The target, an ASCH domain-containing protein: MNEIFFPSQYKKALVTGAKNTTIRIGNERGKYAIGKTYSAKSYTGRDWNLRVKILKITQTTLGGLLQYGIPKRSIETIQKKENIALNEKVELVRFETQSS

The starting binder, a 126-residue nanobody (VHH): EVQLVESGGGLVQPGGSLRLSCAASGFTFSDYLMSWVRQAPGKGLEWIGRIDLLGSADYNPSLKSLVTISRDNSKNTLYLQMNSLRAEDTATYYCAREGLYFNGRDKSWDFAIDYWGQGTTVTVSS

Modelled complex:
Amino acid sequence: MNEIFFPSQYKKALVTGAKNTTIRIGNERGKYAIGKTYSAKSYTGRDWNLRVKILKITQTTLGGLLQYGIPKRSIETIQKKENIALNEKVELVRFETQSS
Amino acid sequence: EVQLVESGGGLVQPGGSLRLSCAASGFTFSDYLMSWVRQAPGKGLEWIGRIDLLGSADYNPSLKSLVTISRDNSKNTLYLQMNSLRAEDTATYYCAREGLYFNGRDKSWDFAIDYWGQGTTVTVSS
Repeated sequence: MNEIFFPSQYKKALVTGAKNTTIRIGNERGKYAIGKTYSAKSYTGRDWNLRVKILKITQTTLGGLLQYGIPKRSIETIQKKENIALNEKVELVRFETQSS
Repeated sequence: EVQLVESGGGLVQPGGSLRLSCAASGFTFSDYLMSWVRQAPGKGLEWIGRIDLLGSADYNPSLKSLVTISRDNSKNTLYLQMNSLRAEDTATYYCAREGLYFNGRDKSWDFAIDYWGQGTTVTVSS
């Protein structure tokens, strides 16, 4: 897969670099490779002519995100919403937007 | 009530330096990622950078050489140090708090700004 999808409202945040991190859970883990560049598209399929390079993927648990600067309150919010245990496997994906 | 109050703006000579402060209240400051954003007159918003709970900061690559973000959790204060200022750095500078959002489309969780300060104006006069 050479594409990564985002909600349409994220375009500006991607362009400015404000959006550079995503937390992936369940079947969304394992989709991206460190060092690989992906074409960023909206979920509607619009090609923003943006490329996103994966800089780092941290394999950890939900509770383990605390050690990577994710707030405890955010971890608790994910736990409640997803109804998962703190030992559930997650990925912290860090990326940067590259202009073409 | 969440409040973010920026201060330290003003008139500065080209090549000068300035440190902006943001006083936070109404929430547990140490529990949140924080950002700085600016808006030059007649221009769109430009993200400057973000600092996490551990004090590690990420920056807009185009501004990285000009700025340093830091925080003092004991004082509930976020800082932006700016150096070697140019006329194009004239802008209103905003302190911002990052909140957590669920994207149900692909079951991902994303940070995005949920509260903004009123801003402090920096004028770099040639």

Residues are numbered sequentially along each chain, not by an antibody scheme. All structures and effects on binding were computed, not measured.

The site spanned target strand residues T21 to R24, the loop before them, and the loop and helix from G69 to E82, along with neighbours such as Y10 and Y43. The nanobody's CDR3 made most of the contacts: W109 paired its backbone with that of target I23, D106 and D110 formed salt bridges with target R24 and K19 respectively, and L100 lay along the helix. In CDR2, residues 52 to 54 met the target around G69 and P71, R50 hydrogen-bonded to target A18 and N20, and D58 paired with target R94. Framework residue W47 covered target T16 to A18.

## Variant 1: R105V

R105V left predicted binding about the same and was not kept. In CDR3, arginine had rested against target Y43, and valine did likewise. This contact apparently needed neither a long side chain nor a positive charge.

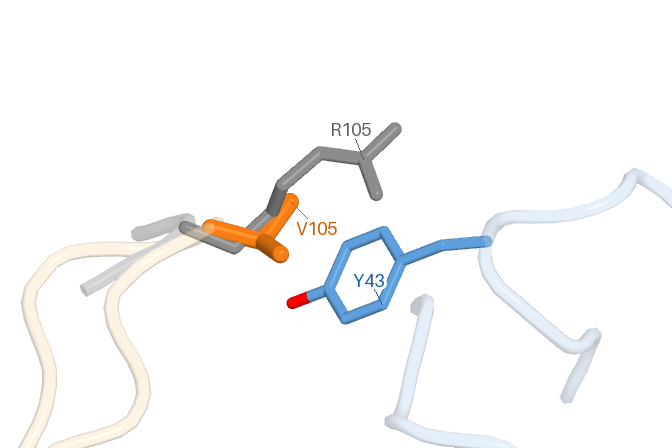
R105V beside target Y43, with the old side chain in gray, the new one in orange and the target in blue. Only one of the repeated predictions is pictured each time, with dashes for its possible hydrogen bonds; some don't hold up in repeat predictions, and the text doesn't count them.

## Variant 2: L53K

L53K gave a far poorer predicted binder and was discarded. The CDR2 leucine had packed against target P71. The variant could not be placed reliably on the target, so its contacts were unknown. One possibility is that a long, charged side chain was ill suited to the nonpolar proline ring.

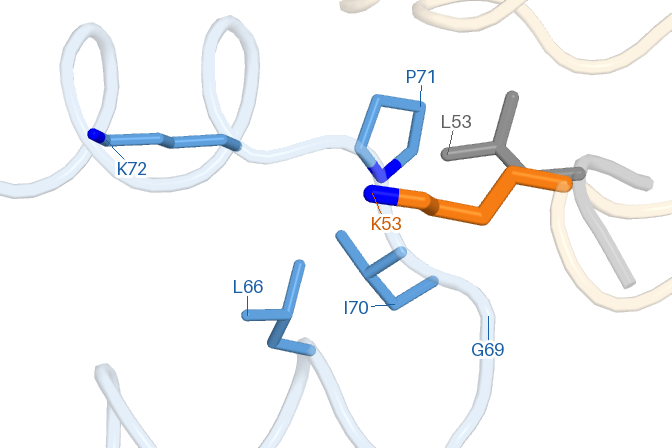
L53K, shown with target L66, G69, I70, P71 and K72.

## Variant 3: L54V

With L54V, the nanobody was a poorer predicted binder than the starting design, which stayed in place. Leucine had reached from CDR2 to target Y68 and G69, whereas valine made no consistent contact. Both are hydrophobic, so the likely difference was valine's shorter reach.

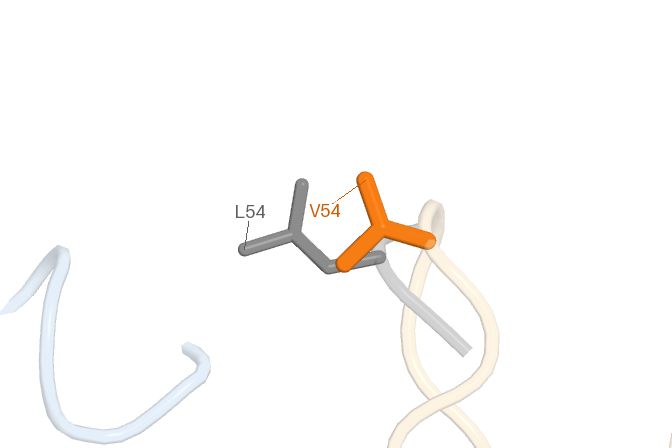
L54V, with the old binder laid onto the new pose and no target residue close enough to be drawn.

## Variant 4: F111W

F111W produced a poorer predicted binder, so phenylalanine stayed. This CDR3 ring had sat against target I70, P71 and S74. Tryptophan kept I70, touched target I23 and made a backbone hydrogen bond to target K19, but left P71 and S74. Nearby, binder A112 gained contact with target Y10 while binder D110 lost its hydrogen bond to it. The larger ring seems to have rearranged its surroundings at a net cost.

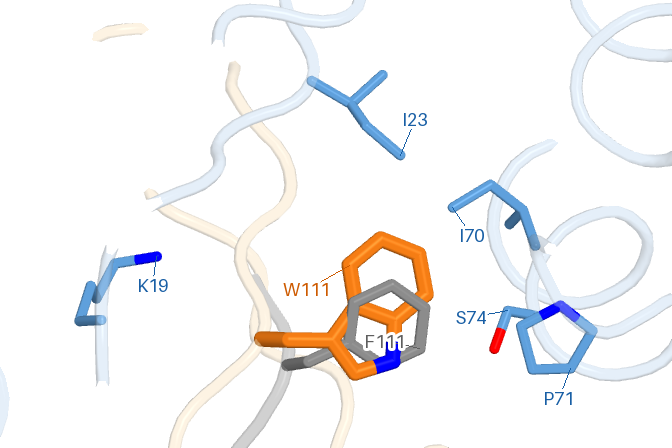
F111W among target K19, I23, I70, P71 and S74.

## Variant 5: N103D

The CDR3 substitution N103D made a poorer predicted binder and was dropped. Asparagine had touched target P7 and hydrogen-bonded to target Y43; aspartate kept only P7. Binder Y101 and A112 gained packing on target Y10, but binder D110 lost its hydrogen bond there, and binder W47 left target T16. Losing Y43, adding a charge or these wider shifts could each have contributed.

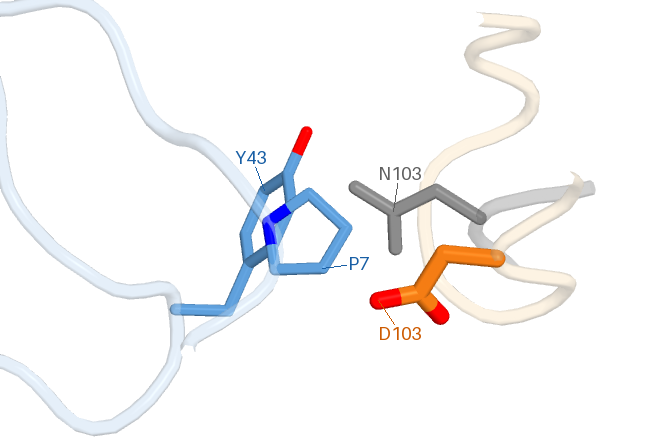
N103D with target P7 and Y43.

## Variant 6: D106T

D106T was a poorer predicted binder than the starting design and was set aside. Like the CDR3 aspartate, threonine packed on target Y43 and hydrogen-bonded to it. However, it gave up the salt bridge with target R24 and the packing on target E28. Removing a negative charge from beside E28 should have eased repulsion, but apparently not enough to offset the losses.

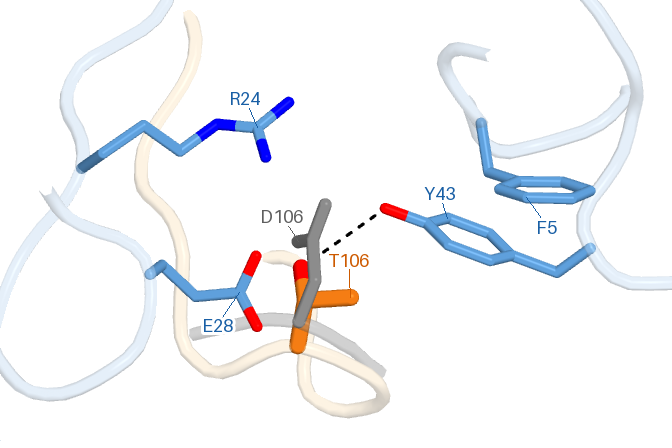
D106T with target F5, R24, E28 and Y43.

## Variant 7: L53V

L53V yielded a far better predicted binder and became the best design so far. Valine kept leucine's contact with target P71 and added target G69. Binder L54 now reached target Q67, and over in CDR3, K107 formed a salt bridge with target E82. A compact nonpolar side chain may have let CDR2 settle more snugly against the target loop, a reading that also fits the result with lysine. Subsequent variants carried V53.

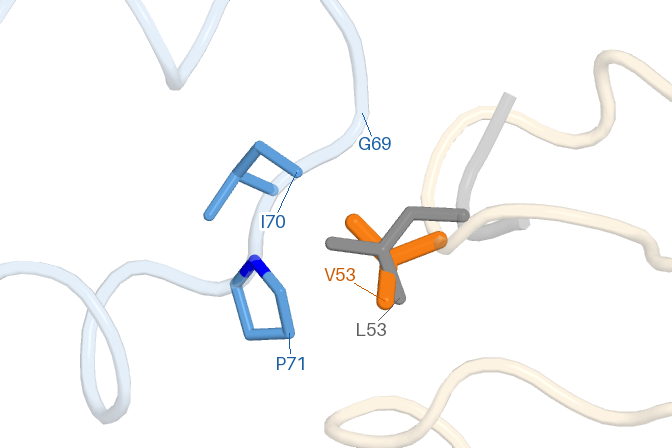
L53V beside target G69, I70 and P71.

## Variant 8: K107R

K107R was an about equal predicted binder to the L53V design and was not adopted. Arginine preserved lysine's salt bridge with target E82, although binder N103 lost its packing on target Y43. Either positive side chain appeared to serve at this CDR3 position.

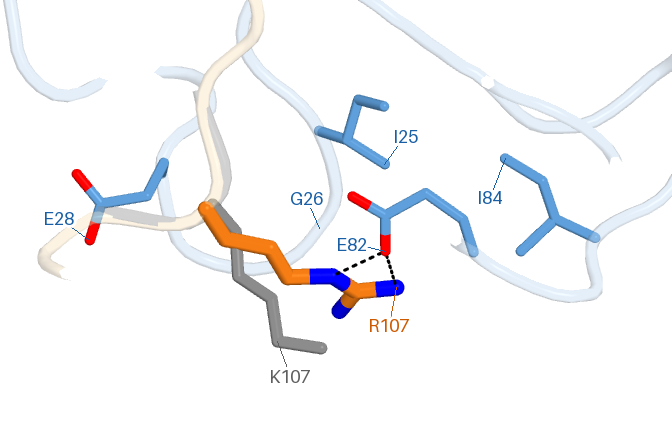
K107R with target I25, G26, E28, E82 and I84.

## Variant 9: W109K

W109K resulted in a poorer predicted binder, and tryptophan was retained. It had packed on target T77, I78, K81 and E82 and hydrogen-bonded to E82. Lysine kept the backbone bond to target I23, packed on target I23, I25, I78 and E82, and formed a salt bridge with E82. Binder F102 picked up target T77, but binder N103 lost target Y43, and binder D106 lost its bridge to target R24. The new ion pair probably could not repay the cost of putting a charge among isoleucines and disturbing CDR3.

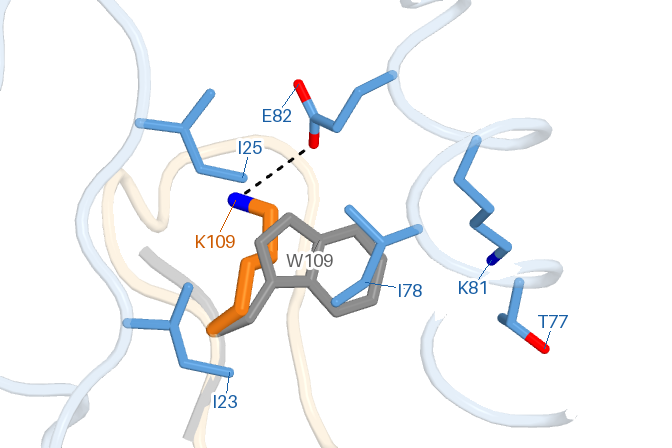
W109K among target I23, I25, T77, I78, K81 and E82.

## Variant 10: N103Y

Predicted binding hardly moved with N103Y, so asparagine stayed. Tyrosine kept the packing on target P7 and Y43 without the hydrogen bond to Y43. Set beside N103D, this suggested that staying neutral or in contact with Y43 mattered more than the hydrogen bond itself.

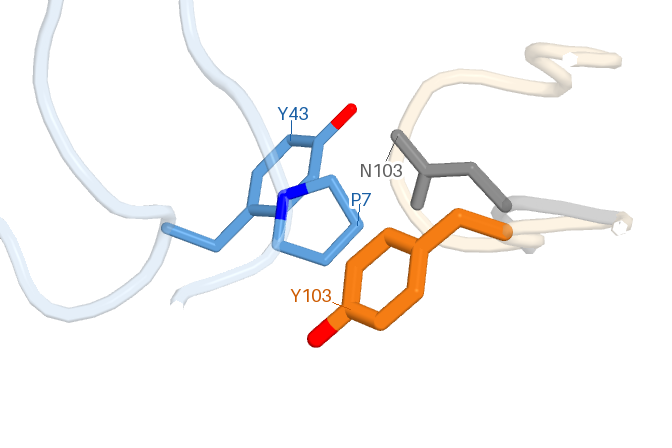
N103Y beside target P7 and Y43.

## Variant 11: L54E

L54E made the nanobody a poorer predicted binder and was not carried forward. In the best design so far, leucine touched target Q67 and G69; glutamate touched only G69. As with valine, some packing disappeared, so this CDR2 position seemed to need both reach and nonpolar character.

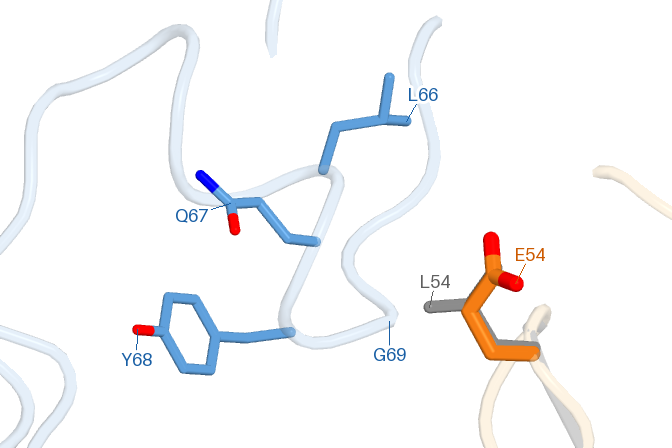
L54E with target L66, Q67, Y68 and G69.

## Variant 12: A112L

Adding A112L to the L53V design gave a far better predicted binder, which became the best design so far. The CDR3 alanine had made no lasting contact, whereas leucine packed against target Y10. In CDR1, D31 lost a salt bridge with target R73 while Y32 gained a hydrogen bond to it. The simplest inference is that the longer hydrophobic side chain covered aromatic surface that alanine could not reliably reach.

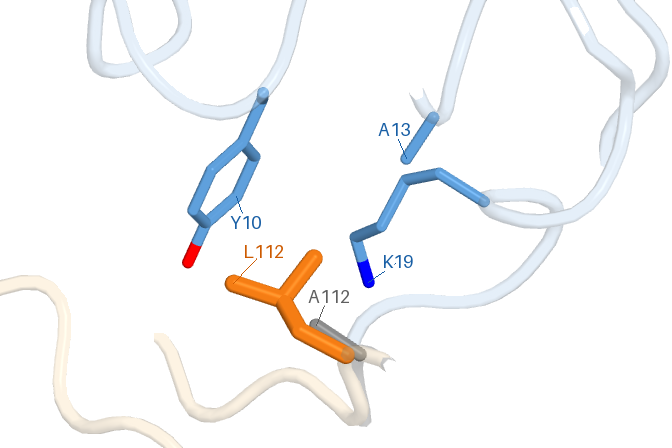
A112L with target Y10, A13 and K19.

## Variant 13: D52Y

D52Y was a comparable predicted binder to the L53V+A112L design and was not kept. Aspartate had touched target G69, and tyrosine extended this CDR2 contact to target I70. Binder D58 gained packing on target R94, while binder Y32 lost its hydrogen bond to target R73. There was room for a ring, but it brought no net advantage.

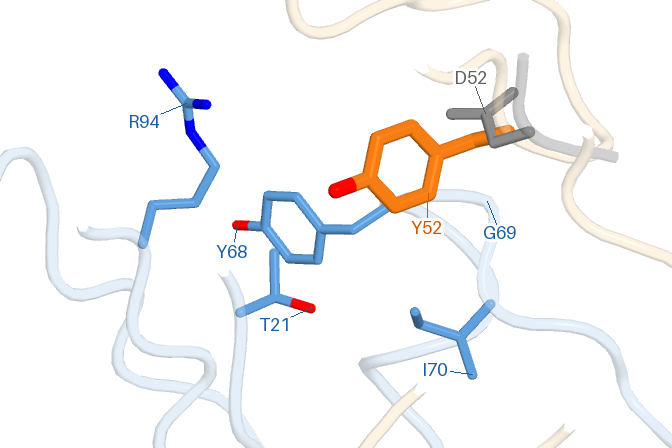
D52Y with target T21, Y68, G69, I70 and R94.

## Variant 14: D31S

D31S made little difference to predicted binding, and aspartate remained. With L112 in place, this CDR1 residue only grazed target P71 and R73, and serine just brushed P71. There was probably little interaction left to lose.

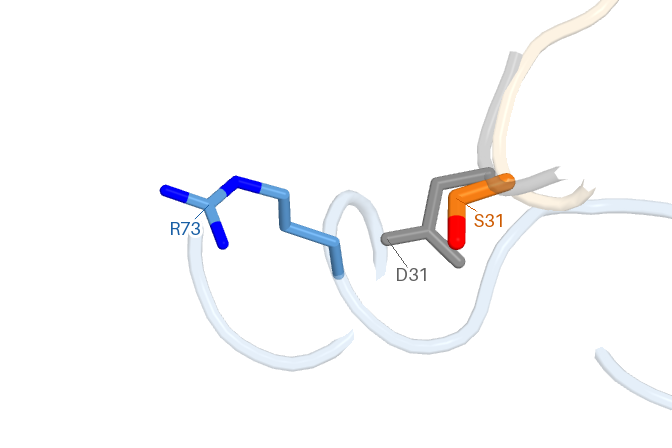
D31S near target R73.

## Variant 15: Y101H

Y101H gave neither a better nor a poorer predicted binder and was left out. The CDR3 tyrosine had hydrogen-bonded to target Q9 and packed on target Y10. Histidine did both and added a hydrogen bond to Y10. An extra hydrogen bond often earns little, because its partners must give up bonds to water, and that may have applied here.

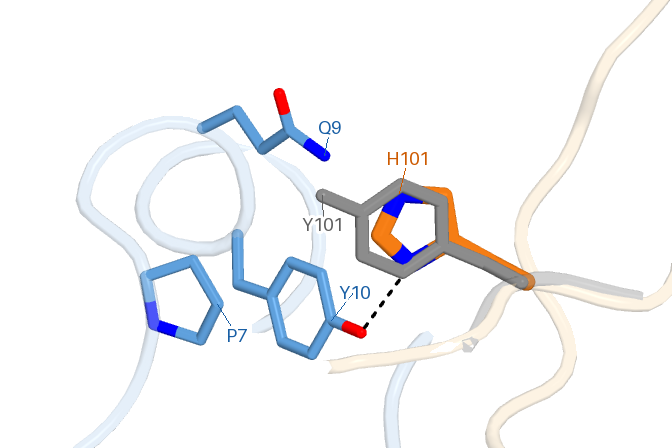
Y101H with target P7, Q9 and Y10.

## Variant 16: W109M

W109M was about level with the best design so far as a predicted binder and did not replace it. Methionine kept the backbone bond to target I23 and packed on target I23, I25 and I78, giving up tryptophan's contacts with target T77, K81 and E82. Binder F102 gained T77, I78 and E82, perhaps compensating. The hydrogen bond from binder Y32 to target R73 and the salt bridge from binder D106 to target R24 both disappeared. Methionine and lysine are both long and flexible, so their different outcomes pointed to charge as lysine's likely problem.

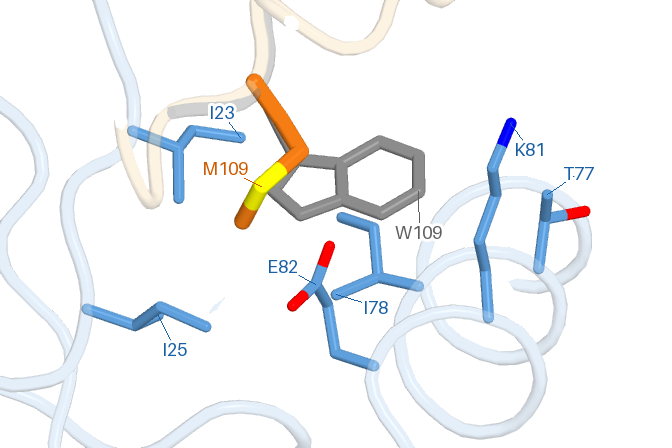
W109M among target I23, I25, T77, I78, K81 and E82.

## Variant 17: D52N

D52N left predicted binding essentially unchanged and was not adopted. Asparagine touched target G69 as aspartate had, suggesting that the charge was unnecessary. Binder Y32 again lost its hydrogen bond to target R73 without evident cost, making that bond an unlikely source of the gain from A112L.

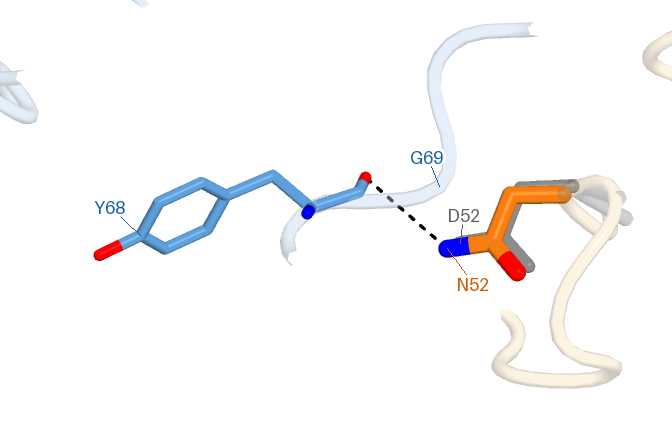
D52N beside target Y68 and G69.

## Variant 18: F102D

F102D produced a similar predicted binder, so phenylalanine stayed. Its packing on target K81 gave way to a salt bridge, but the new CDR3 charge also sat near target E82, and attraction and repulsion may have cancelled. Binder K107 gained packing and a backbone hydrogen bond with target I25, while binder D106 lost its bridge to target R24. Since W109M also tolerated that loss, the bridge alone did not readily explain the D106T result.

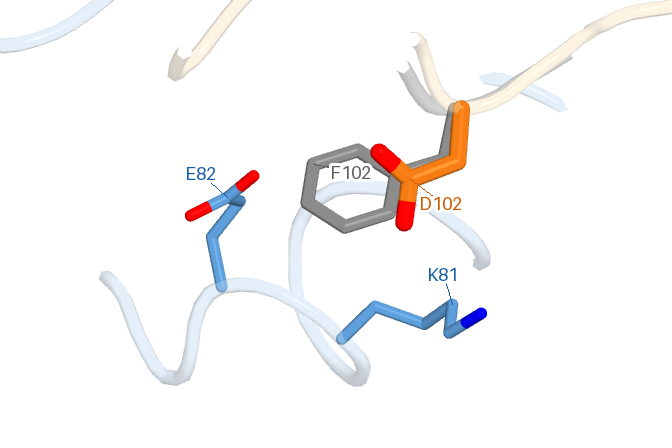
F102D beside target K81 and E82.

## The resulting design

The best design overall was L53V+A112L, a far better predicted binder than the start, with a confidently modelled interface.

Its sequence: EVQLVESGGGLVQPGGSLRLSCAASGFTFSDYLMSWVRQAPGKGLEWIGRIDVLGSADYNPSLKSLVTISRDNSKNTLYLQMNSLRAEDTATYYCAREGLYFNGRDKSWDFLIDYWGQGTTVTVSS

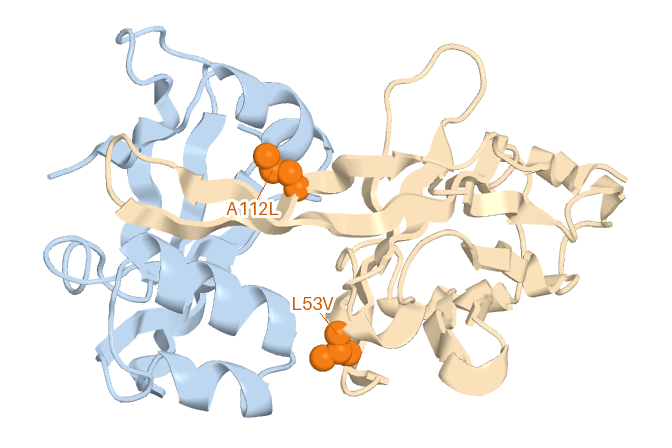
The whole final complex, with the target in pale blue, the binder in pale orange and the side chains changed by L53V+A112L as orange spheres.

## What this target wants from a binder

The predictions favored nonpolar side chains sized to their place: compact valine at binder position 53 against target G69 and P71, leucine at 54 reaching target Q67, and leucine at 112 on target Y10. Phenylalanine was preferred to tryptophan at binder position 111. Position 109, whose backbone paired with target I23, suited a large, uncharged hydrophobic residue, either tryptophan or methionine.

Around these, the predictions favored aspartate at binder position 106, near target R24 and Y43, and a neutral residue at 103 that stayed against Y43. Binder W47, R50, D58, L100 and D110 also contributed contacts, but were never substituted, so their preferences remained untested. Binder positions 31, 52, 101, 102, 105 and 107 accepted the substitutions tried without clear gain.

The changes to avoid, on this evidence, were lysine at binder position 53 or 109, valine or glutamate at 54, aspartate at 103, threonine at 106 and tryptophan at 111. A new hydrogen bond or salt bridge did not by itself signal stronger predicted binding; both large gains came from resizing a hydrophobic side chain.